Researcher: The target is a putative pterin-4-alpha-carbinolamine dehydratase, possibly a single domain of it, and the site is a largely hydrophobic helical face.

Target sequence: MPQDAKLSAEEIAHALEPLPGWEVKAGKLHKEYRFPDFSRAMGFMVTSAFAIEAMNHHPEWCNVYNRVTVELISHDVGGITRRDVRLAAKLEETAQKML

Starting binder: DDDDDDDDDDDDDDEEIRRLFRKLMKLIREYARKRRENGGDDEDIEELKRRIEKTMKKLMKKLGGFDAKFFREQLRALFS

Predicted structure:
């Protein structure tokens, strides 16, 4: 199965079980990270940039003070795919190092 | 000169960090594209590597509390 296939709601719910705080919001995977301070939030984004470029899959995200809001969708498919889930998992790994 | 001193004004540290991050993202993306596009090695790519390293060093200085070795390893992986 191509990793680009659109996931069903049930598949998404199952994939998010090990990813605390990730949810489906407006058709995208969504999470708001809150770090101890701005430096940790930016450290998260800087470190995450390497995984993003390696996967060639880019989030819609923003930072305000100690918060980073992330939304993931595969626009070429018009939905959530395994690429989005994998990036979410990588972001969780990185965030655990910065908290 | 692409930007002079880092503006050691404490009021602007957060904005400077965001500016450096955006610059870093642009440089990494441009590096990846140039490396593939021309088979060109050399001057443009080596200059991009140098700018990426400089930008990362400025970021590490501003961020504080992060392991510089960890970020250096990320750069090595990107460049290899």
């Amino acid at each position: 199965m191509p990793q680009d296939a659109k996931l069903s709601a049930e598949e998404i719910a199952h994939a998010l079980e090990p990813l605390p705080g990730w949810e489906v919001k407006a058709g995208k995977l969504h999470k708001e990270y809150r770090f101890p301070d701005f430096s940790r939030a930016m450290g998260f984004m800087v470190t995450s940039a390497f995984a993003i470029e390696a996967m060639n899959h880019h989030p819609e995200w923003c930072n305000v003070y100690n918060r980073v809001t992330v939304e993931l969708i595969s626009h070429d498919v018009g939905g959530i795919t395994r690429r989005d889930v994998r990036l979410a998992a990588k972001l969780e790994e990185t965030a655990q190092k910065m908290l | 000169d692409d930007d002079d001193d880092d503006d050691d004004d404490d009021d602007d540290d957060d904005e400077e960090i965001r500016r450096l991050f955006r610059k870093l993202m642009k440089l990494i993306r441009e590096y990846a594209r140039k490396r593939r596009e021309n088979g060109g090695d050399d001057e443009d790519i080596e200059e991009l590597k140098r700018r990426i390293e400089k930008t990362m060093k400025k970021l590490m200085k501003k961020l504080g509390g992060f392991d510089a070795k960890f970020f250096r390893e990320q750069l090595r992986a990107l460049f290899s």

Modeller: Three binder helices and a loop cover the target's Phe38, Met42, Val46 and Phe50. The structures, and every gain, loss or tie in binding, are computed rather than measured. Edited residues are always the binder's, and their contacts the target's.

Researcher: Arg29 forms a salt bridge with Glu53 and touches His58, while Gln74 lies against Phe50. What does Arg29→Asn + Gln74→Val do?

Modeller: It gives a poorer predicted binder, with no reliable placement. Asparagine cannot keep the salt bridge, which may contribute.

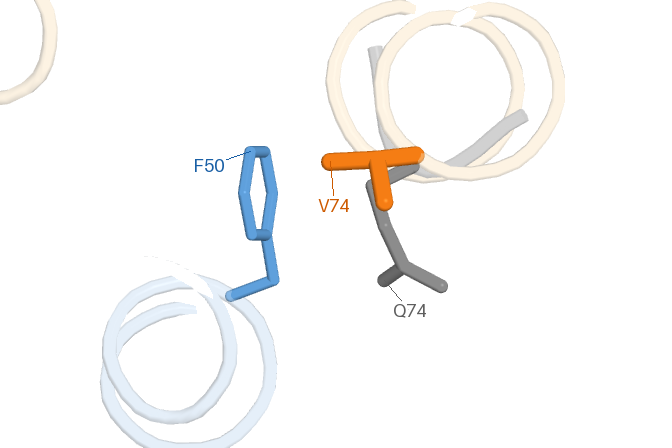
Gln74→Val near target Phe50, overlaid on the earlier pose, with the old side chain gray, the new orange and target residues blue. Only one of the repeated predictions is pictured each time, with dashes for its possible hydrogen bonds; the text goes by what most predictions agree on, which may be fewer bonds.

Researcher: Ile28 contacts Phe50 and Glu53, and Leu59 grazes Val46. What about Ile28→Phe + Leu59→Phe?

Modeller: The score is about level. Phe28 meets Ala49 and Phe50, and Phe59 meets Met42, Gly43 and Val46. Contacts lost elsewhere may offset these gains.

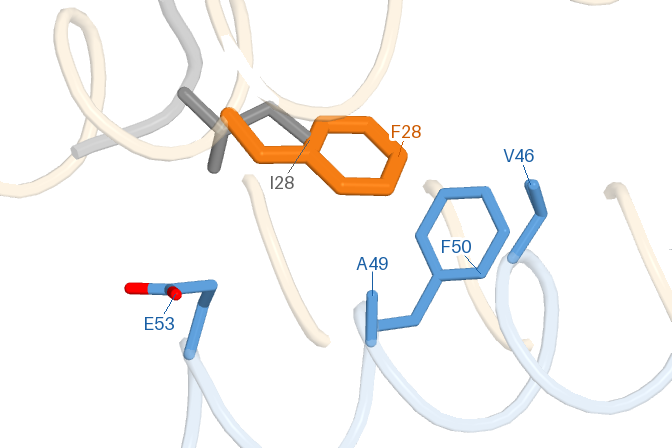
Ile28→Phe beside target Ala49, Phe50 and Glu53.

Researcher: Arg29→Leu + Leu63→Phe changes the salt-bridging arginine and a leucine touching Ser39.

Modeller: That variant is inferior by the score, and its pose is uncertain. Losing the charge or crowding Ser39 could be responsible.

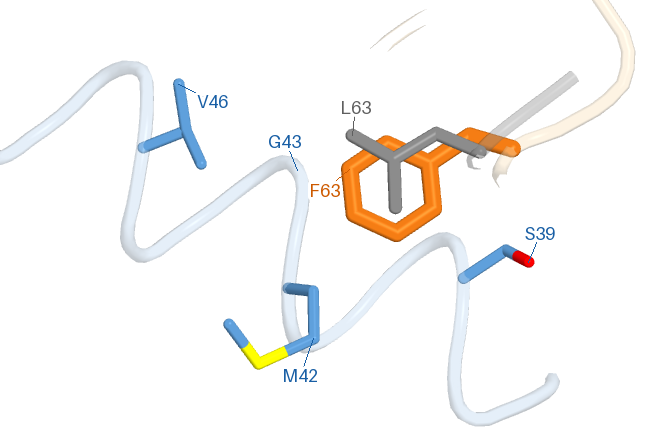
Leu63→Phe near target Ser39 and Met42, overlaid on the earlier pose.

Researcher: And Phe70→Thr + Gln74→Phe, where the old residues meet Thr47 and Phe50 respectively?

Modeller: It is a poorer predicted binder without a dependable pose. A ring at 74 may not replace the one removed from 70.

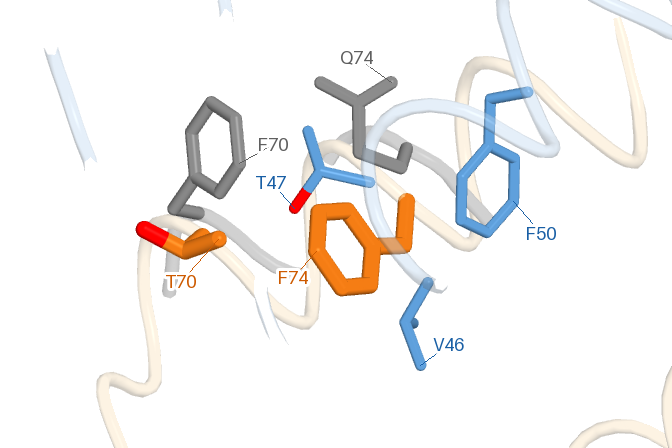
Phe70→Thr + Gln74→Phe near target Thr47 and Phe50, overlaid on the earlier pose.

Researcher: Ile28→Leu + Asn38→Gly alters the contact with Phe50 and Glu53, plus a loop residue with no steady partner.

Modeller: This is superior by the score and becomes the incumbent, the design later edits build on. Leu28 keeps both contacts and adds Ala49, while Gly38 stays free of the target. Leucine may fit more snugly, or glycine may ease the turn.

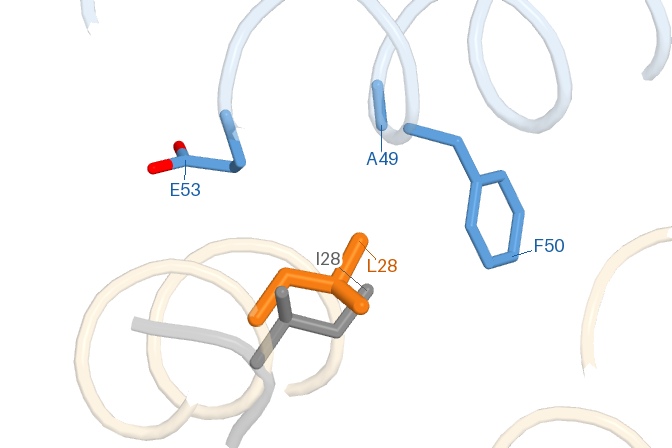
Ile28→Leu beside target Ala49, Phe50 and Glu53.

Researcher: Asp14 touches Phe38, Met25 touches Ala49, and Phe66 spans Ser39, Gly43 and Met98. How does Asp14→Met + Met25→Phe + Leu28→Lys + Phe66→Trp fare?

Modeller: It is a far poorer predicted binder, with no trustworthy pose. Lysine puts charge beside Ala49 and Phe50, and the larger rings may not fit.

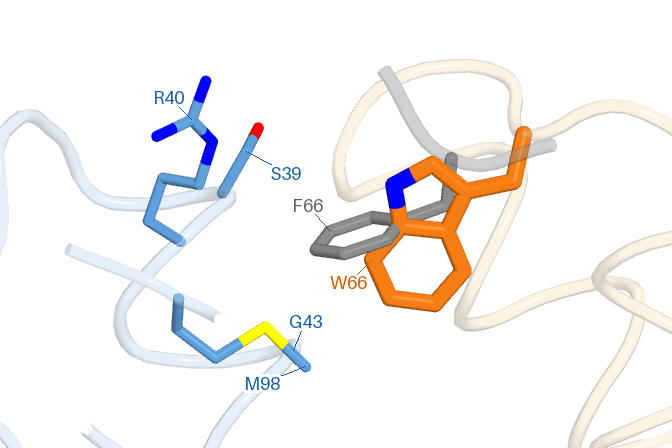
Phe66→Trp near target Ser39, Gly43 and Met98, overlaid on the earlier pose.

Researcher: Arg18 lies against Phe38 and hydrogen-bonds to Asn63. What of Arg18→Phe + Leu28→Arg?

Modeller: By the score it is far inferior, and its placement is unresolved. Phenylalanine's ring cannot make that hydrogen bond, and arginine may suit Leu28's mostly nonpolar surroundings badly.

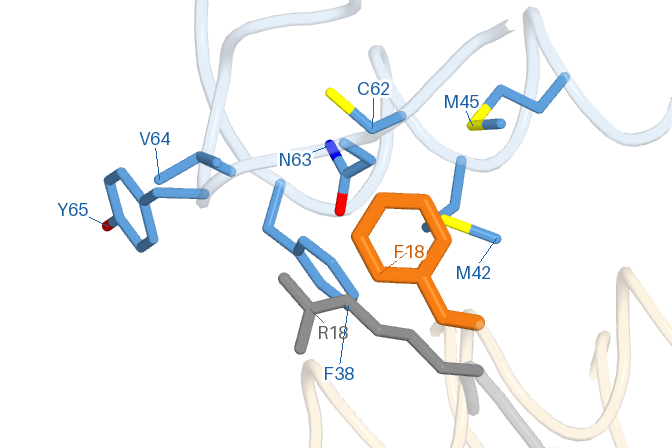
Arg18→Phe near target Phe38, Met42 and Asn63, overlaid on the earlier pose.

Researcher: Arg18→Tyr + Leu78→Phe changes that same arginine and a leucine resting against Phe50.

Modeller: The result is a far better predicted binder, and both edits carry forward. Tyr18 keeps Phe38 and the Asn63 hydrogen bond while adding Met42. Phe78 covers Phe50, Glu53 and Ala54, and the binder's Arg36 now touches Asn56. Both rings probably bury more surface, though their shares cannot be separated.

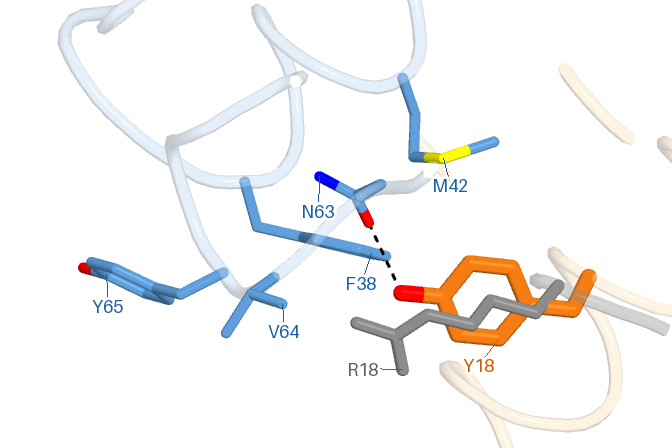
Arg18→Tyr beside target Phe38, Met42 and Asn63.

Researcher: Phe66 now touches Ser39, Arg40, Gly43 and Met98, and Leu28 keeps its partners. What about Leu28→Ala + Phe66→Glu?

Modeller: It is far inferior by the score. Ala28 retains only Glu53, and Glu66 has no steady contact, even with Arg40. Lost hydrophobic coverage is the likely cost.

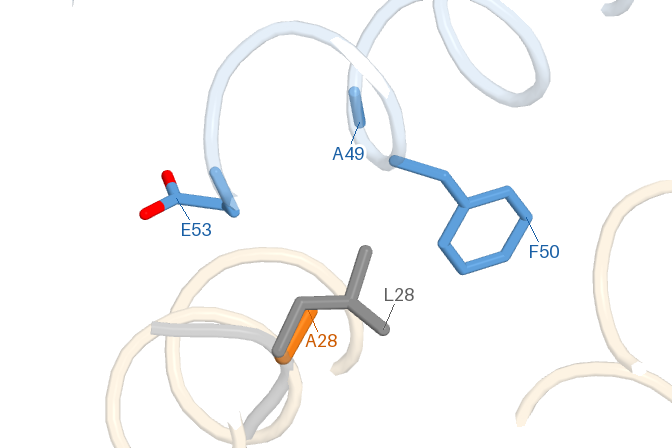
Leu28→Ala beside target Ala49, Phe50 and Glu53.

Researcher: And Phe66→Leu + Phe78→Pro, replacing the rings near Met98 and Phe50?

Modeller: A far poorer predicted binder results, with no settled pose. Both aromatic contacts go, and proline may distort the third helix.

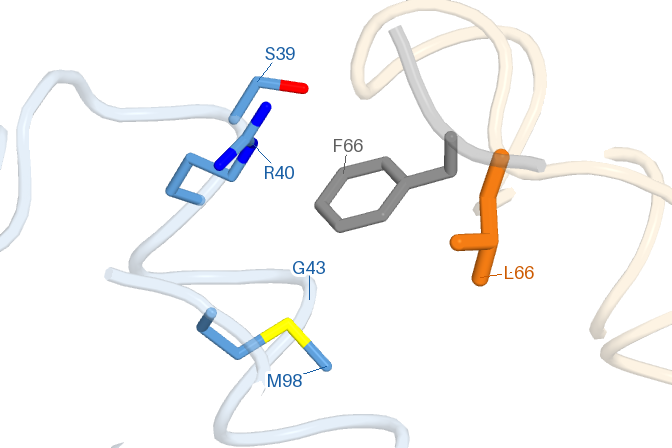
Phe66→Leu near target Ser39, Arg40, Gly43 and Met98, overlaid on the earlier pose.

Researcher: Leu63 touches Met42, and its backbone hydrogen-bonds to Ser39. How does Leu28→Ala + Leu63→His compare?

Modeller: It is far inferior by the score. His63 contacts both residues and hydrogen-bonds to Ser39's backbone, but Ala28 only brushes Glu53, and the binder's Phe66 loses Ser39 and Arg40. Alanine again seems too small to cover Ala49 and Phe50.

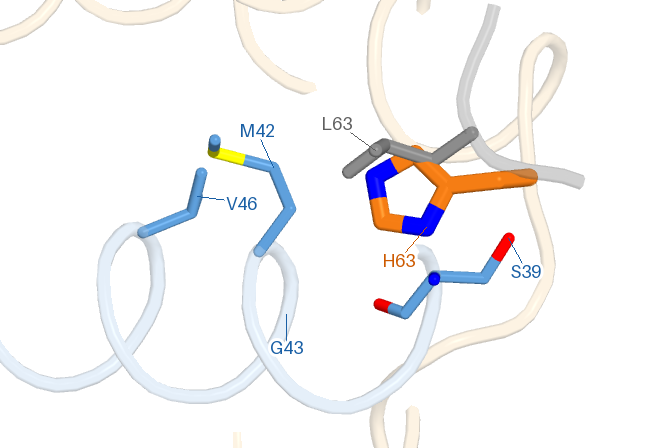
Leu63→His beside target Ser39 and Met42.

Researcher: Phe21 sits among Met42, Met45, Val46 and Trp61, and Arg36 touches Asn56. What does Phe21→Glu + Leu28→Ile + Arg36→Ser + Leu63→Thr give?

Modeller: A far poorer predicted binder that cannot be placed reliably. Burying glutamate in that hydrophobic cluster is a plausible cause, though all four edits alter contact residues.

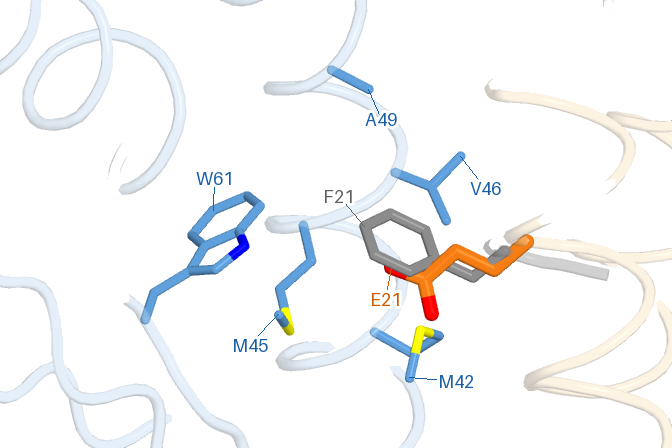
Phe21→Glu near target Met42, Met45, Val46 and Trp61.

Researcher: Phe66→Thr + Gln74→Ile changes the loop ring and a glutamine now touching Thr47 and Phe50.

Modeller: The variant is far inferior by the score, its pose doubtful. Threonine probably covers too little of the surface around Gly43 and Met98, but isoleucine may share the blame.

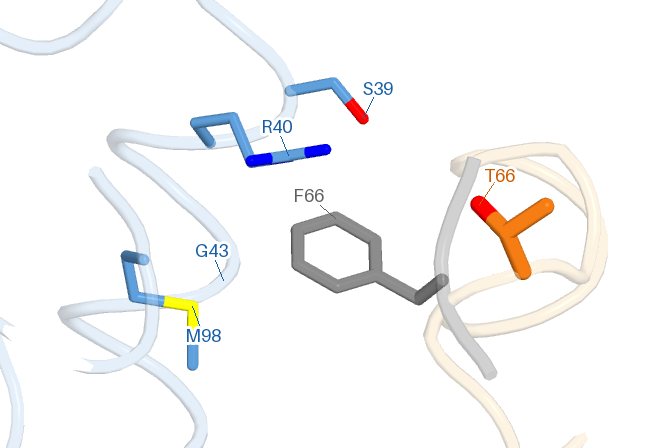
Phe66→Thr near target Gly43 and Met98, overlaid on the earlier pose.

Researcher: Gly65 grazes Arg40 and Phe71 touches Val46, while the binder's Glu53 and Arg72 have no steady partners. What about Glu53→Arg + Gly65→Leu + Phe71→Met + Arg72→His?

Modeller: It is a better predicted binder and the new incumbent. Leu65 rests against Arg40, while the other new residues make no steady contact, and the binder's Phe66 loses Ser39 and Arg40. Leucine against arginine's nonpolar stem may help, but no edit is isolated.

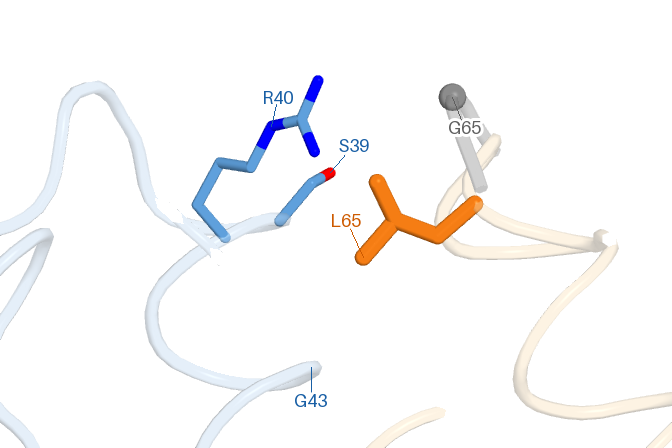
Gly65→Leu beside target Ser39, Arg40 and Gly43.

Researcher: Ile17 contacts Phe38 and Met42, and Leu59 contacts Val46. And Ile17→Val + Leu59→Ile?

Modeller: The score is essentially unchanged, so the incumbent stays. Both positions keep their partners, suggesting that similar aliphatic side chains suffice.

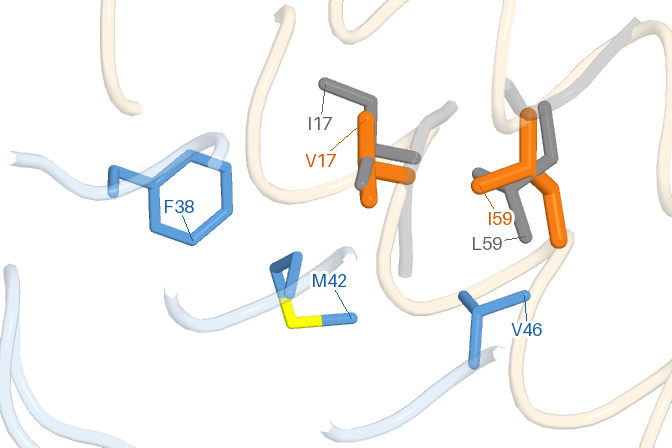
Ile17→Val + Leu59→Ile beside target Phe38, Met42 and Val46.

Researcher: Ile17→Leu + Phe21→Trp + Leu28→His + Arg29→Val alters the first helix's contacts from Phe38 to the Glu53 salt bridge.

Modeller: This is a far poorer predicted binder, with no credible pose. The salt bridge goes, histidine adds polarity, and tryptophan may crowd Met42, Met45 and Val46.

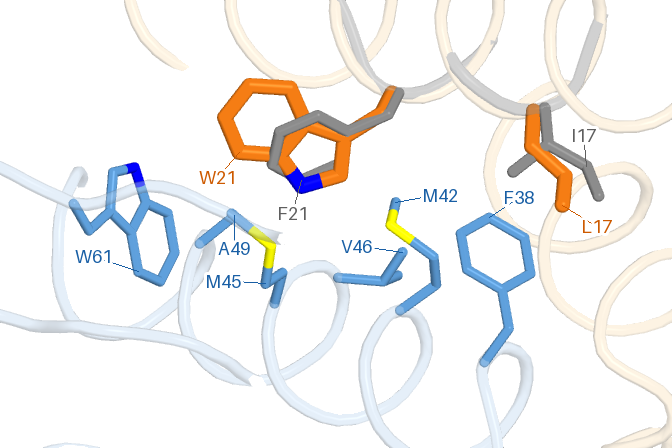
Ile17→Leu + Phe21→Trp near target Phe38, Met42, Met45 and Val46, overlaid on the earlier pose.

Researcher: Leu65 touches Arg40, and His72 has no steady contact. What of Leu65→Ile + His72→Glu?

Modeller: It roughly ties the incumbent by the score and is not kept. Ile65 meets Ser39 and Arg40, and Glu72 has no partner. Either aliphatic residue seems to serve at 65.

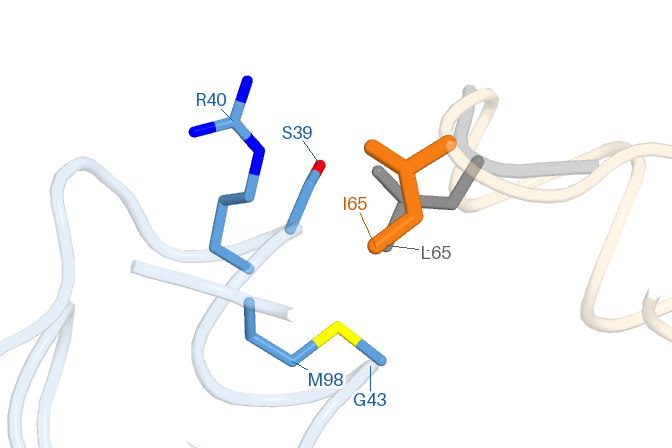
Leu65→Ile beside target Ser39 and Arg40.

Researcher: Asp14 grazes Phe38, and Leu24 grazes Val46 and Phe50. How does Asp14→Glu + Leu24→Met do?

Modeller: It is a comparable predicted binder, so the incumbent stands. Glu14 reaches Phe38 and Met24 reaches Val46, but these contacts apparently add little.

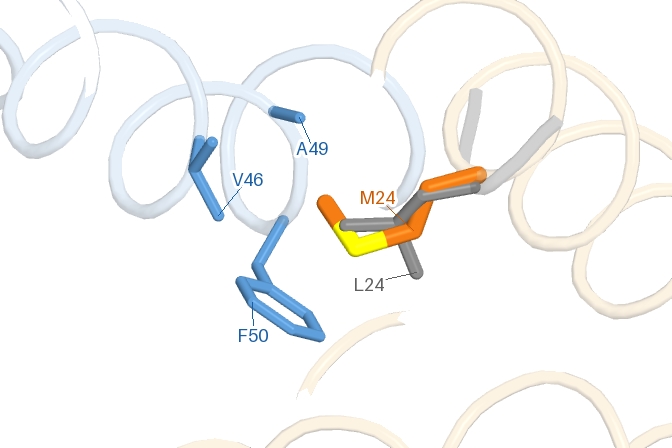
Leu24→Met beside target Val46, Ala49 and Phe50.

Researcher: Which design is best overall?

Modeller: The one carrying Arg18→Tyr + Ile28→Leu + Asn38→Gly + Glu53→Arg + Gly65→Leu + Phe71→Met + Arg72→His + Leu78→Phe. It is a far better predicted binder than the start, with a confidently modelled interface.

Final binder: DDDDDDDDDDDDDDEEIYRLFRKLMKLLREYARKRREGGGDDEDIEELKRRIRKTMKKLMKKLGLFDAKFMHEQLRAFFS

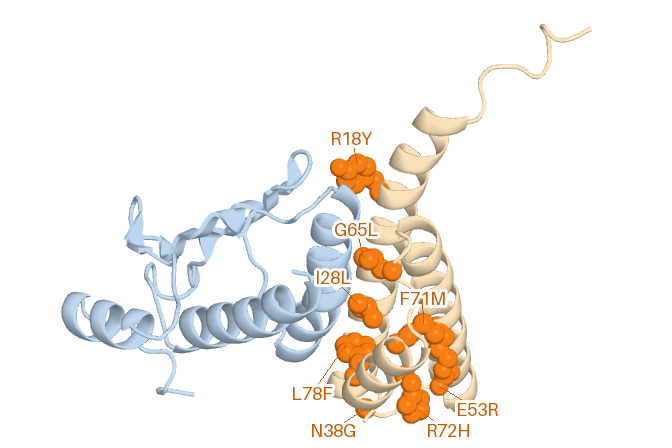
The final complex, with the target pale blue, the binder pale orange and side chains that differ from the start as orange spheres.

Researcher: What does this target want from a binder?

Modeller: The predictions favor broad hydrophobic coverage with polar anchors at its edges. The binder's Ile17, Tyr18 and Phe21 cover the target's Phe38, Met42, Met45 and Val46, with Tyr18 also hydrogen-bonding to Asn63. Binder residues Leu28, Met56, Leu75 and Phe78 surround target Phe50, while Arg29 pairs with target Glu53. Aliphatic side chains at binder positions 63 and 65 cover target Ser39 and Arg40, and Phe70 and Gln74 meet target Thr47.

The predictions disfavor charge at binder positions 21 and 28, alanine at 28, proline at 78 and removal of Arg29. Every variant replacing Phe66 or Gln74 also fared worse, although Phe66 is not a steady contact in the final model. Since edits always came in combination, each preference is an inference.